The target is a TubC N-terminal docking domain-containing protein from Aquabacterium sp.

Target sequence, possibly a single domain: MDDFFALPAFKPQDALVNLRRQLRELKLTERAGGELVRFELAGDTVVELKAEADAIAARIARRPARTPEWDSRRIASSADLRAFADDAKKRVSRWAEDRD

Starting antibody Fv, numbered sequentially along each chain: VH: QVQLQQSDAELVKPGASVKISCKASGYTFSSFGFHWAKQKPEQGLEWIGYINAGRGYIKYNEKFKGKATLTADKSSSTAYMQLNSLTSEDSAVYFCKRAGQRHWGQGTTLTVSS VL: DIQMTQSPASLSVSVGETVTITCRASENISFFLAWYQQKQGKSPQLLVYAGDSLADGVPSRFSGSGSGTQYSLKINSLQSEDFGSYYCQHNYSMPRTFGGGTRLEIK

The predicted pose of the binder on its target:
């Protein structure tokens, strides 16, 4: 009875496809190799994603660099995914002011 | 708190040159670049160019190549724009803006009068 | 170069009304669009970046929207302090370009 109104379970692989699509809209270059997906801004990796059993392990650069400082995120819901995508859009927009 | 203080208004004759300064405080100067813009009275904004002293990078709007020269002095935390061969068309307010910052410099009014 | 076409050039409106200002880019600018407010005799100030993100301290009556080549700034329930000029600008590539501006006047 209680599960009749349950929200759909979070599916990390499906969510990863969705998130990759959104990140490609941000003038980022996707590089995928094995299980790790990377997104680059002008040759600097700024986002890394890996699907796990129950979440996406994500990290996003504090600013573009060859070896950046990272902020780590765990994406375990559609709300987490929206928040991460929005954070990425905001960061990339700010970085673009300081790049060609 | 980040602050940008531009040099005072200038009244100059045609053919002269001027150098407008933009002194930055409240952050590490070489970590961010600067944009410069021109606004003629009752008109819109034009982007002049960009300089990032930390990366050694300068880009000009083609319209302003030969007119404007962008430089920066890390030791004084100051960005500069020199305007050469002034004509009445150069009379405007000139703004600097740090990349990634909400606020601009206060503007420097240049009046070129024959 | 990416051209920004902004409309209208001016508006005369009453306090409490809703205003929409539009900006069209000649090419896709992928959300790299900012809106600035400039009051008479002052420098521009950022209102919106990334197409739809409010800058810190900007009242929620301001909102940005759009994607691709079409963007809008909306002001709900206009206040007397909202007078001035508004400009869009892209940050997609260099050179940066501004829209022609919109002068917002109270009726």
């Amino acid at each position: 009875m209680d599960d009749f109104f349950a929200l759909p379970a979070f599916k990390p692989q499906d969510a990863l496809v969705n998130l990759r699509r959104q990140l490609r809209e941000l003038k980022l270059t996707e590089r995928a190799g094995g299980e790790l997906v990377r997104f680059e801004l002008a040759g600097d990796t700024v986002v890394e994603l890996k699907a796990e059993a129950d979440a996406i392990a994500a990290r996003i650069a504090r600013r573009p660099a060859r070896t950046p400082e990272w902020d780590s995120r765990r994406i375990a819901s559609s709300a987490d995914l929206r928040a991460f995508a929005d954070d990425a859009k905001k960061r990339v927009s700010r970085w673009a002011e300081d790049r060609d | 708190q980040v602050q940008l203080q531009q040099s005072d208004a200038e009244l100059v004759k045609p053919g002269a040159s001027v150098k407008i300064s933009c002194k930055a405080s409240g952050y590490t100067f070489s970590s961010f670049g600067f944009h410069w813009a021109k606004q003629k009275p009752e008109q819109g904004l034009e982007w002049i160019g960009y300089i990032n002293a930390g990366r050694g990078y300068i880009k000009y709007n083609e319209k302003f190549k030969g007119k404007a020269t962008l430089t920066a002095d890390k030791s004084s935390s100051t960005a500069y724009m020199q305007l050469n061969s002034l004509t009445s068309e150069d009379s405007a307010v000139y703004f600097c803006k740090r990349a990634g910052q909400r606020h601009w410099g206060q503007g420097t009014t240049l009046t070129v009068s024959s | 170069d990416i051209q920004m076409t902004q409309s209208p050039a001016s508006l005369s409106v009453s306090v409490g009304e809703t205003v929409t200002i539009t900006c069209r880019a000649s090419e896709n600018i992928s959300f790299f669009l900012a809106w600035y407010q400039q009051k008479q005799g002052k420098s521009p100030q950022l209102l919106v970046y990334a197409g739809d993100s409010l800058a810190d301290g900007v009242p929620s009556r301001f909102s940005g929207s759009g994607s691709g080549t079409q963007y809008s700034l909306k002001i709900n329930s206009l206040q007397s302090e909202d007078f001035g000029s508004y400009y869009c600008q892209h940050n997609y590539s260099m050179p940066r370009t501004f829209g022609g501006g919109t002068r917002l006047e109270i009726k």

All structures and effects on binding are a model's predictions, not measurements.

Problem: What happens with heavy-chain Tyr57→His and light-chain Ser30→Lys, Phe31→Lys and Tyr92→Ser?

Solution: Predicted binding is greatly reduced, and no reliable complex emerges. The substitutions remove aromatic rings that rest on target Asp100, Lys89 and Lys27. The new lysines may also be repelled by this lysine-rich surface. The starting design remains the incumbent.

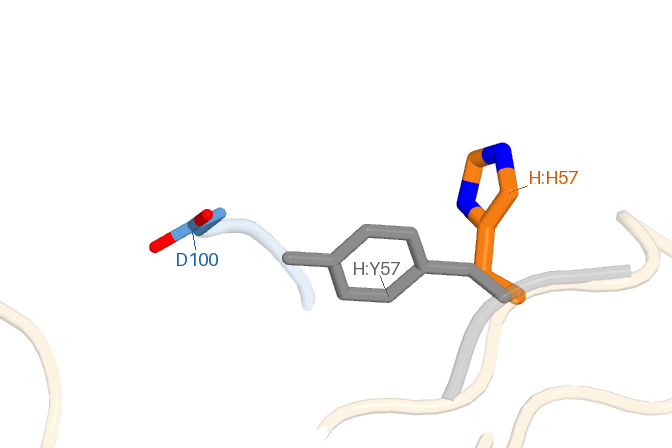
Heavy-chain Tyr57→His overlaid on the incumbent's pose near target Asp100, with the old side chain gray, the new orange and the target blue. Only one of the repeated predictions is pictured each time, with dashes for its possible hydrogen bonds; a bond that most other predictions lack is treated as absent in the text.

Problem: How do heavy-chain Ala99→Asn and light-chain Ser53→Ala and Tyr92→His fare?

Solution: The set is predicted to be highly damaging, leaving the binding mode uncertain. In the incumbent, these positions touch target Glu97 and Asp98, Lys90, and Lys27, respectively. Asparagine may be too large for the space alanine fills.

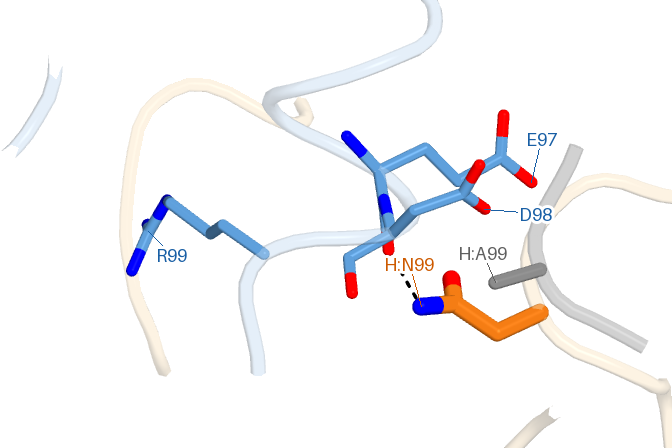
Heavy-chain Ala99→Asn with target Glu97, Asp98 and Arg99.

Problem: What follows from heavy-chain His35→Asp with light-chain Ala50→Ser and Tyr92→His?

Solution: The variant is a much poorer predicted binder and cannot be placed reliably. His35 hydrogen-bonds to the backbone of target Glu97, where aspartate would bring negative charge to an acidic stretch. Serine also adds polarity where Ala50 lies against target Lys89.

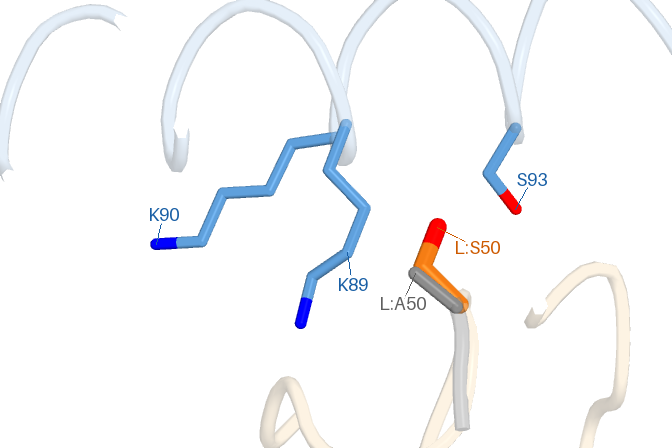
Light-chain Ala50→Ser overlaid on the incumbent's pose, with target Lys89, Lys90 and Ser93.

Problem: What is the effect of heavy-chain Ser31→Asn and Arg98→Met with light-chain Asp52→Asn and Ser53→Pro?

Solution: They are predicted to destabilize the complex severely, and its geometry is unclear. The heavy-chain positions only graze the target. On the light chain, asparagine cannot keep Asp52's salt bridge to target Lys89, and proline may distort the loop beside target Lys90.

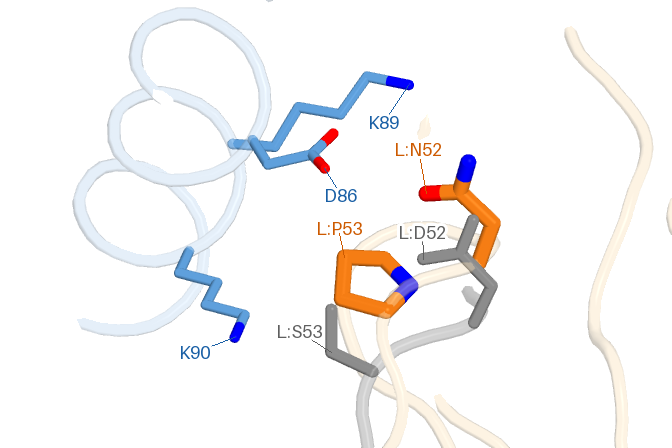
Light-chain Ser53→Pro and Asp52→Asn with target Asp86, Lys89 and Lys90.

Problem: What about heavy-chain Arg55→Asp and Lys97→Tyr with light-chain Phe32→Trp and Arg96→His?

Solution: Predicted binding falls sharply, with no dependable arrangement. The step removes basic residues that hold the target's acidic end: Arg55 bonds to target Asp98, Lys97 to Glu97, and Arg96 to the backbone of Ala96 and Arg99. Tryptophan may also overfill Phe32's site among target Leu26, Lys27, Val92, Ser93 and Ala96.

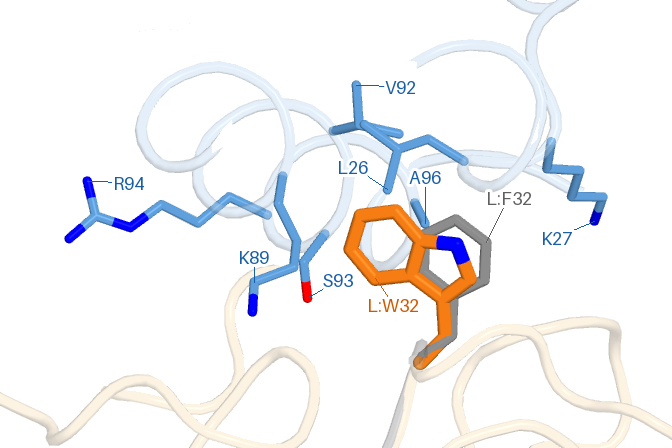
Light-chain Phe32→Trp overlaid on the incumbent's pose, with target Leu26, Lys27, Val92 and Ala96.

Problem: What comes of heavy-chain Tyr57→Ile and light-chain Tyr49→Trp, Ala50→Val and Asp52→Lys?

Solution: The combination is predicted to be strongly deleterious. Trp49 adds contact with target Arg94, but Val50 loses alanine's backbone hydrogen bond to target Ser93, Lys52 gives up the salt bridge to target Lys89, and Ile57 leaves target Asp100. Heavy-chain Arg55 and light-chain Arg96 also lose bonds to the target backbone, suggesting a wider shift.

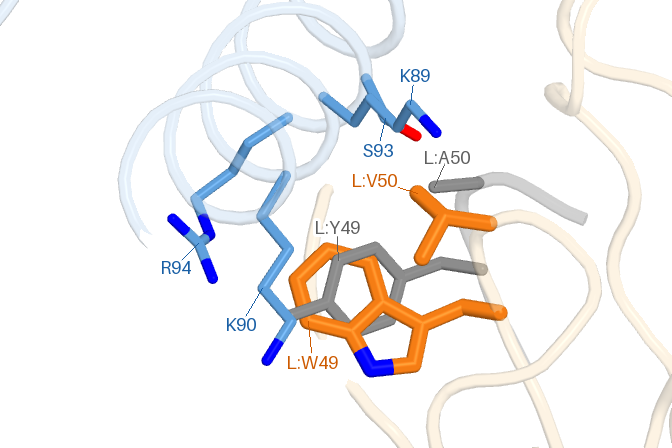
Light-chain Tyr49→Trp and Ala50→Val with target Lys89, Lys90, Ser93 and Arg94.

Problem: How does the design respond to heavy-chain Gly33→Leu and light-chain Tyr49→Ser and Ser93→Pro?

Solution: It becomes a far poorer predicted binder, without a trustworthy docking position. Gly33 hydrogen-bonds through its backbone to target Asp98, a close approach that leucine could obstruct. Serine removes the ring lying on target Lys90, while proline replaces a residue that only brushes target Lys27.

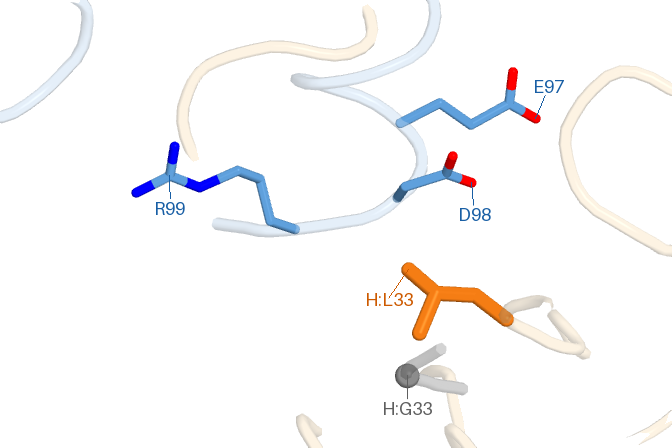
Heavy-chain Gly33→Leu with target Glu97, Asp98 and Arg99.

Problem: What happens with heavy-chain Ser31→Asp and Gly100→Gln and light-chain Ser53→Ala and Asn91→Gln?

Solution: Predicted binding is improved, and this variant becomes the incumbent. Asp31 turns a glancing contact with target Arg63 into a salt bridge. Gln100 keeps glycine's backbone hydrogen bond to target Glu97, adds one to Arg94, and lies against Arg94 and Trp95. Ala53 still touches target Lys90, and Gln91 remains marginal. The heavy-chain gains are the likeliest cause, though neither is tested alone.

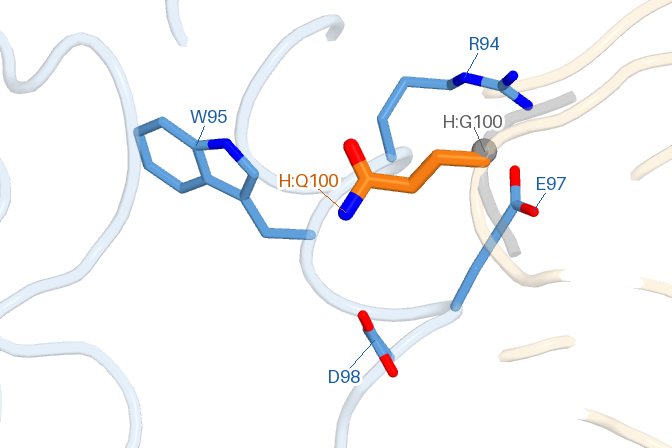
Heavy-chain Gly100→Gln with target Arg94, Trp95, Glu97 and Asp98.

Problem: How do heavy-chain His35→Arg and light-chain Ser30→Pro and Asp52→Tyr compare with the incumbent?

Solution: Together they are predicted to be deleterious. Arg35 adds a bond to the backbone of target Arg99, and Tyr52 hydrogen-bonds to target Asp86, replacing a like-charge pairing. However, the salt bridge to target Lys89 disappears, as does the hydrogen bond Ser30 makes in the incumbent to the backbone of target Glu25. These losses may outweigh the gains.

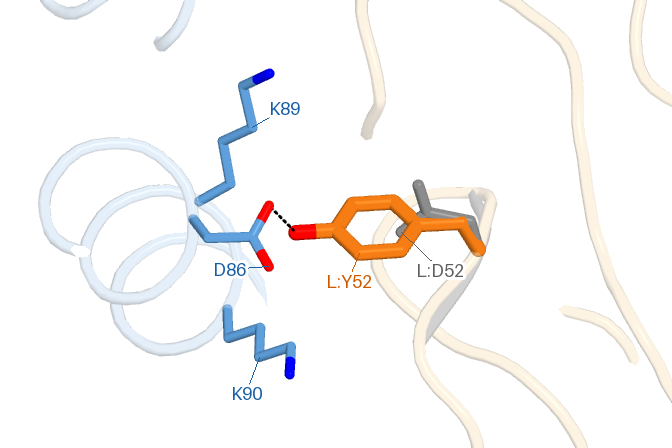
Light-chain Asp52→Tyr with target Asp86, Lys89 and Lys90.

Problem: What is the effect of heavy-chain Gly33→Arg and Tyr57→Trp with light-chain Tyr49→Lys?

Solution: Predicted binding is drastically reduced, and the model cannot settle on a complex. Arginine's charge might suit target Asp98, but its bulk probably does not fit in glycine's place. Tryptophan enlarges the ring beside target Asp100, and lysine puts positive charge where tyrosine rests on target Lys90 and Arg94.

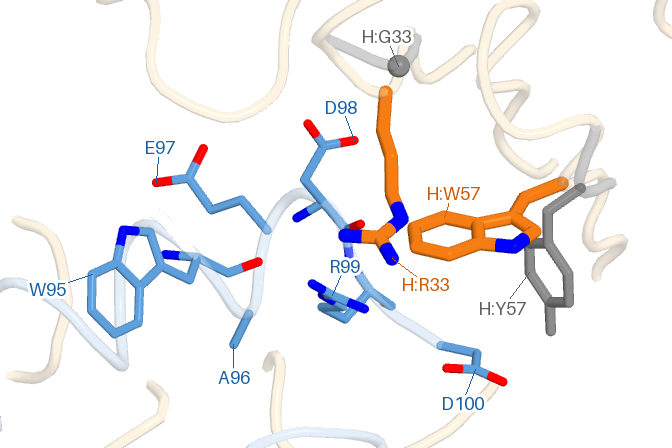
Heavy-chain Gly33→Arg and Tyr57→Trp overlaid on the incumbent's pose, with target Glu97, Asp98, Arg99 and Asp100.

Problem: What follows from heavy-chain Tyr57→Asp and Gln101→Gly with light-chain Ala55→Glu?

Solution: The step is predicted to be advantageous and supplies the new incumbent. Glu55 forms a salt bridge with target Arg94, where alanine had no stable contact. Asp57 loses touch with target Asp100, but heavy-chain Lys59 now meets that residue. Gly101 stays peripheral, while heavy-chain Gln100 trades its hydrogen bond to target Arg94 for one to Asp98. Better charge matching plausibly explains the gain.

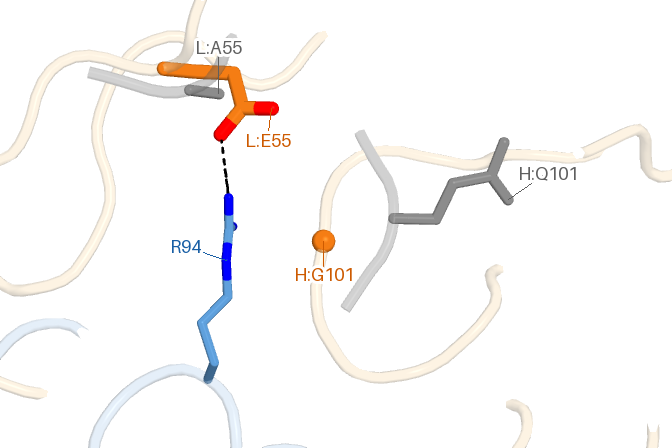
Heavy-chain Gln101→Gly and light-chain Ala55→Glu with target Arg94.

Problem: What about heavy-chain Lys97→Arg and Gln100→Ser with light-chain Ala53→Gly?

Solution: This variant is a poorer predicted binder. Arg97 preserves the salt bridge to target Glu97. Ser100 bonds to target Arg94 and Glu97 but loses glutamine's packing against Arg94, Trp95 and Asp98 and its bond to Asp98. Gly53 scarcely reaches target Lys90. The shorter side chains probably leave the interface less well filled.

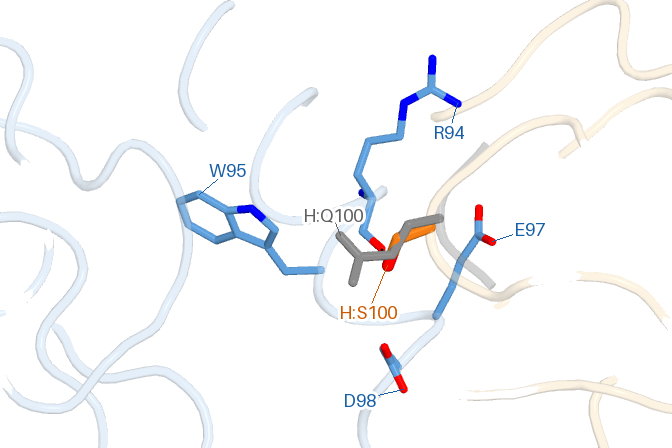
Heavy-chain Gln100→Ser with target Arg94, Trp95, Glu97 and Asp98.

Problem: How do light-chain Ser30→Asp, Ala50→Ile and Tyr92→Asn fare?

Solution: They are predicted to destabilize the complex greatly, leaving no credible binding mode. Aspartate brings like charge near target Glu25, isoleucine may crowd target Lys89, and asparagine removes the ring that lies along target Lys27.

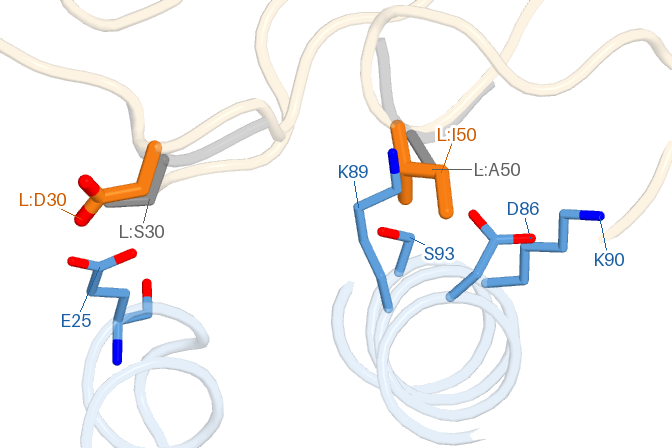
Light-chain Ala50→Ile and Ser30→Asp overlaid on the incumbent's pose, with target Glu25, Lys89 and Ser93.

Problem: What comes of heavy-chain Tyr50→His and Gln100→His with light-chain Phe32→Leu and Tyr92→His?

Solution: Predicted binding is essentially unchanged, so the incumbent stays. His50 keeps a hydrogen bond to target Asp98 but loses the one to its backbone. His100 holds target Arg94 and Glu97 while releasing Trp95 and Asp98. Leu32 retains phenylalanine's contacts except target Leu26, which light-chain Ser30 and Phe31 pick up. His92 reproduces tyrosine's contacts with target Lys27, hinting that the earlier losses involving it came from the accompanying substitutions.

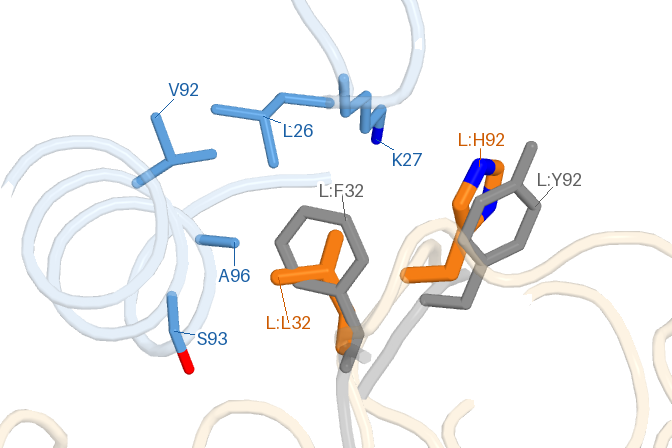
Light-chain Phe32→Leu and Tyr92→His with target Leu26, Lys27, Val92 and Ala96.

Problem: How does the design respond to heavy-chain Gly33→Glu and Arg55→Glu with light-chain Tyr49→Phe and Ala53→Tyr?

Solution: The set is predicted to be very damaging, and the antibody's placement becomes doubtful. Both glutamates would face target Asp98, with which Arg55 forms a salt bridge in the incumbent, so repulsion is plausible. Phe49 keeps a ring near target Lys90, but Tyr53 adds bulk there.

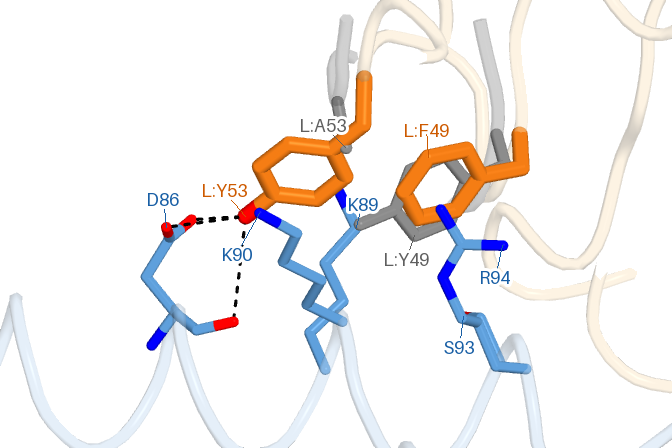
Light-chain Tyr49→Phe and Ala53→Tyr with target Lys89, Lys90 and Arg94.

Problem: What happens with heavy-chain Tyr50→Leu and Gly101→Ser and light-chain Ser30→Thr?

Solution: Predicted binding is reduced. Leu50 still touches target Asp98 but cannot make tyrosine's hydrogen bonds. Thr30 loses the bond to target Glu25, Ser101 stays peripheral, and light-chain Arg96 shifts a backbone bond from target Arg99 to Glu97. Comparison with histidine suggests that heavy-chain position 50 needs a hydrogen-bonding side chain.

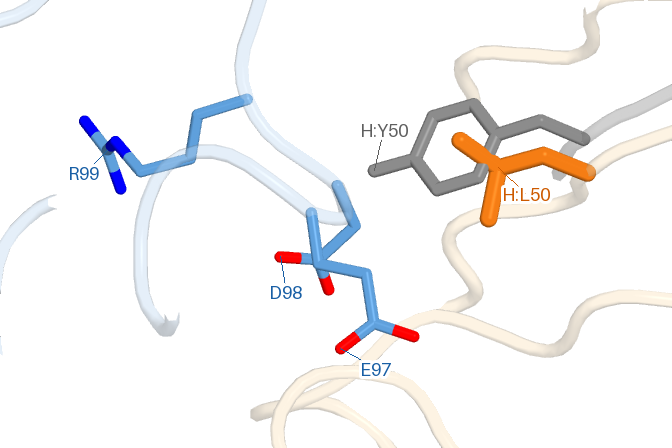
Heavy-chain Tyr50→Leu with target Glu97, Asp98 and Arg99.

Problem: What is the effect of heavy-chain Phe32→Glu and Arg98→Pro with light-chain Tyr92→Ile and Arg96→Ile?

Solution: The result is a much poorer predicted binder whose orientation is unresolved. Isoleucine cannot replace Arg96's hydrogen bonds to the backbone of target Ala96 and Arg99, and it lacks Tyr92's flat face for target Lys27. The heavy-chain positions make little contact, but glutamate adds charge near target Asp98 and proline may bend CDR-H3.

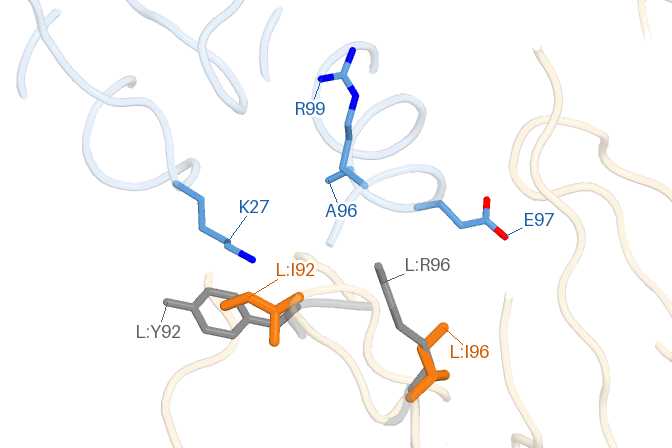
Light-chain Arg96→Ile and Tyr92→Ile overlaid on the incumbent's pose, with target Lys27, Ala96 and Arg99.

Problem: What follows from heavy-chain Phe32→Leu and Asn52→Asp with light-chain Asp52→Tyr and Tyr92→Glu?

Solution: The step is predicted to be strongly deleterious. Heavy-chain Asp52 loses asparagine's hydrogen bond to target Asp98, probably through repulsion, and heavy-chain Arg55 and Lys59 also lose contacts nearby. Leu32 remains marginal. Light-chain Tyr52 again bonds to target Asp86 but forfeits the Lys89 salt bridge, while Glu92 exchanges a backbone hydrogen bond to target Lys27 for a salt bridge. The new contacts apparently do not compensate.

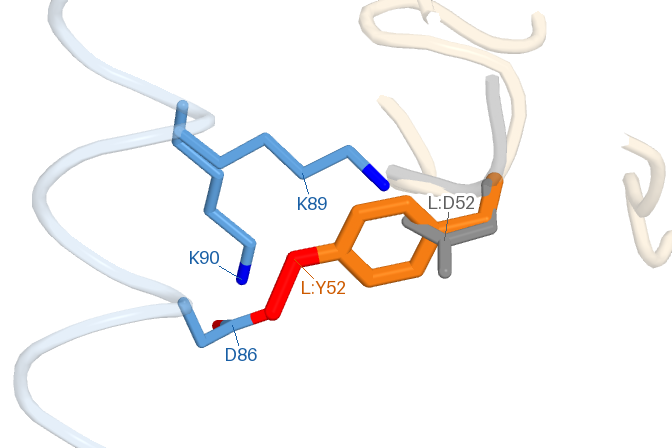
Light-chain Asp52→Tyr with target Asp86, Lys89 and Lys90.

The best design overall carries heavy-chain Ser31→Asp, Tyr57→Asp, Gly100→Gln and Gln101→Gly with light-chain Ser53→Ala, Ala55→Glu and Asn91→Gln. It is a far better predicted binder than the start, with a confidently modelled interface.

Final sequence: VH: QVQLQQSDAELVKPGASVKISCKASGYTFSDFGFHWAKQKPEQGLEWIGYINAGRGDIKYNEKFKGKATLTADKSSSTAYMQLNSLTSEDSAVYFCKRAQGRHWGQGTTLTVSS VL: DIQMTQSPASLSVSVGETVTITCRASENISFFLAWYQQKQGKSPQLLVYAGDALEDGVPSRFSGSGSGTQYSLKINSLQSEDFGSYYCQHQYSMPRTFGGGTRLEIK

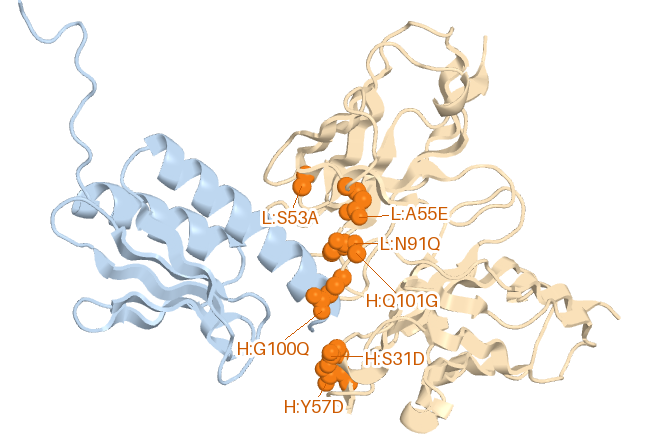
The final complex, with the target pale blue, the antibody pale orange and substituted side chains as orange spheres.

The predictions favor positive charges and hydrogen-bond donors around target Glu97, Asp98 and Asp100. Heavy-chain Lys97, Arg55 and Lys59 supply the salt bridges, while heavy-chain His35, Tyr50 and Asn52 and light-chain Arg96 supply hydrogen bonds. Heavy-chain Gln100 adds packing against target Arg94 and Trp95, and an aromatic ring at heavy-chain 57 appears dispensable.

On the target's basic helix, they favor acidic partners: light-chain Asp52 for Lys89 and Glu55 for Arg94, with Tyr49 lying against Lys90. The patch around target Leu26, Lys27 and Val92 suits phenylalanine or leucine at light-chain 32 and tyrosine or histidine at light-chain 92.

Because the substitutions come in groups, the cautions are inferences. The predictions argue against enlarging heavy-chain Gly33 or light-chain Ala50, adding acids right beside target Glu97 and Asp98, placing lysines against the basic helix, and giving up the salt bridge to target Lys89.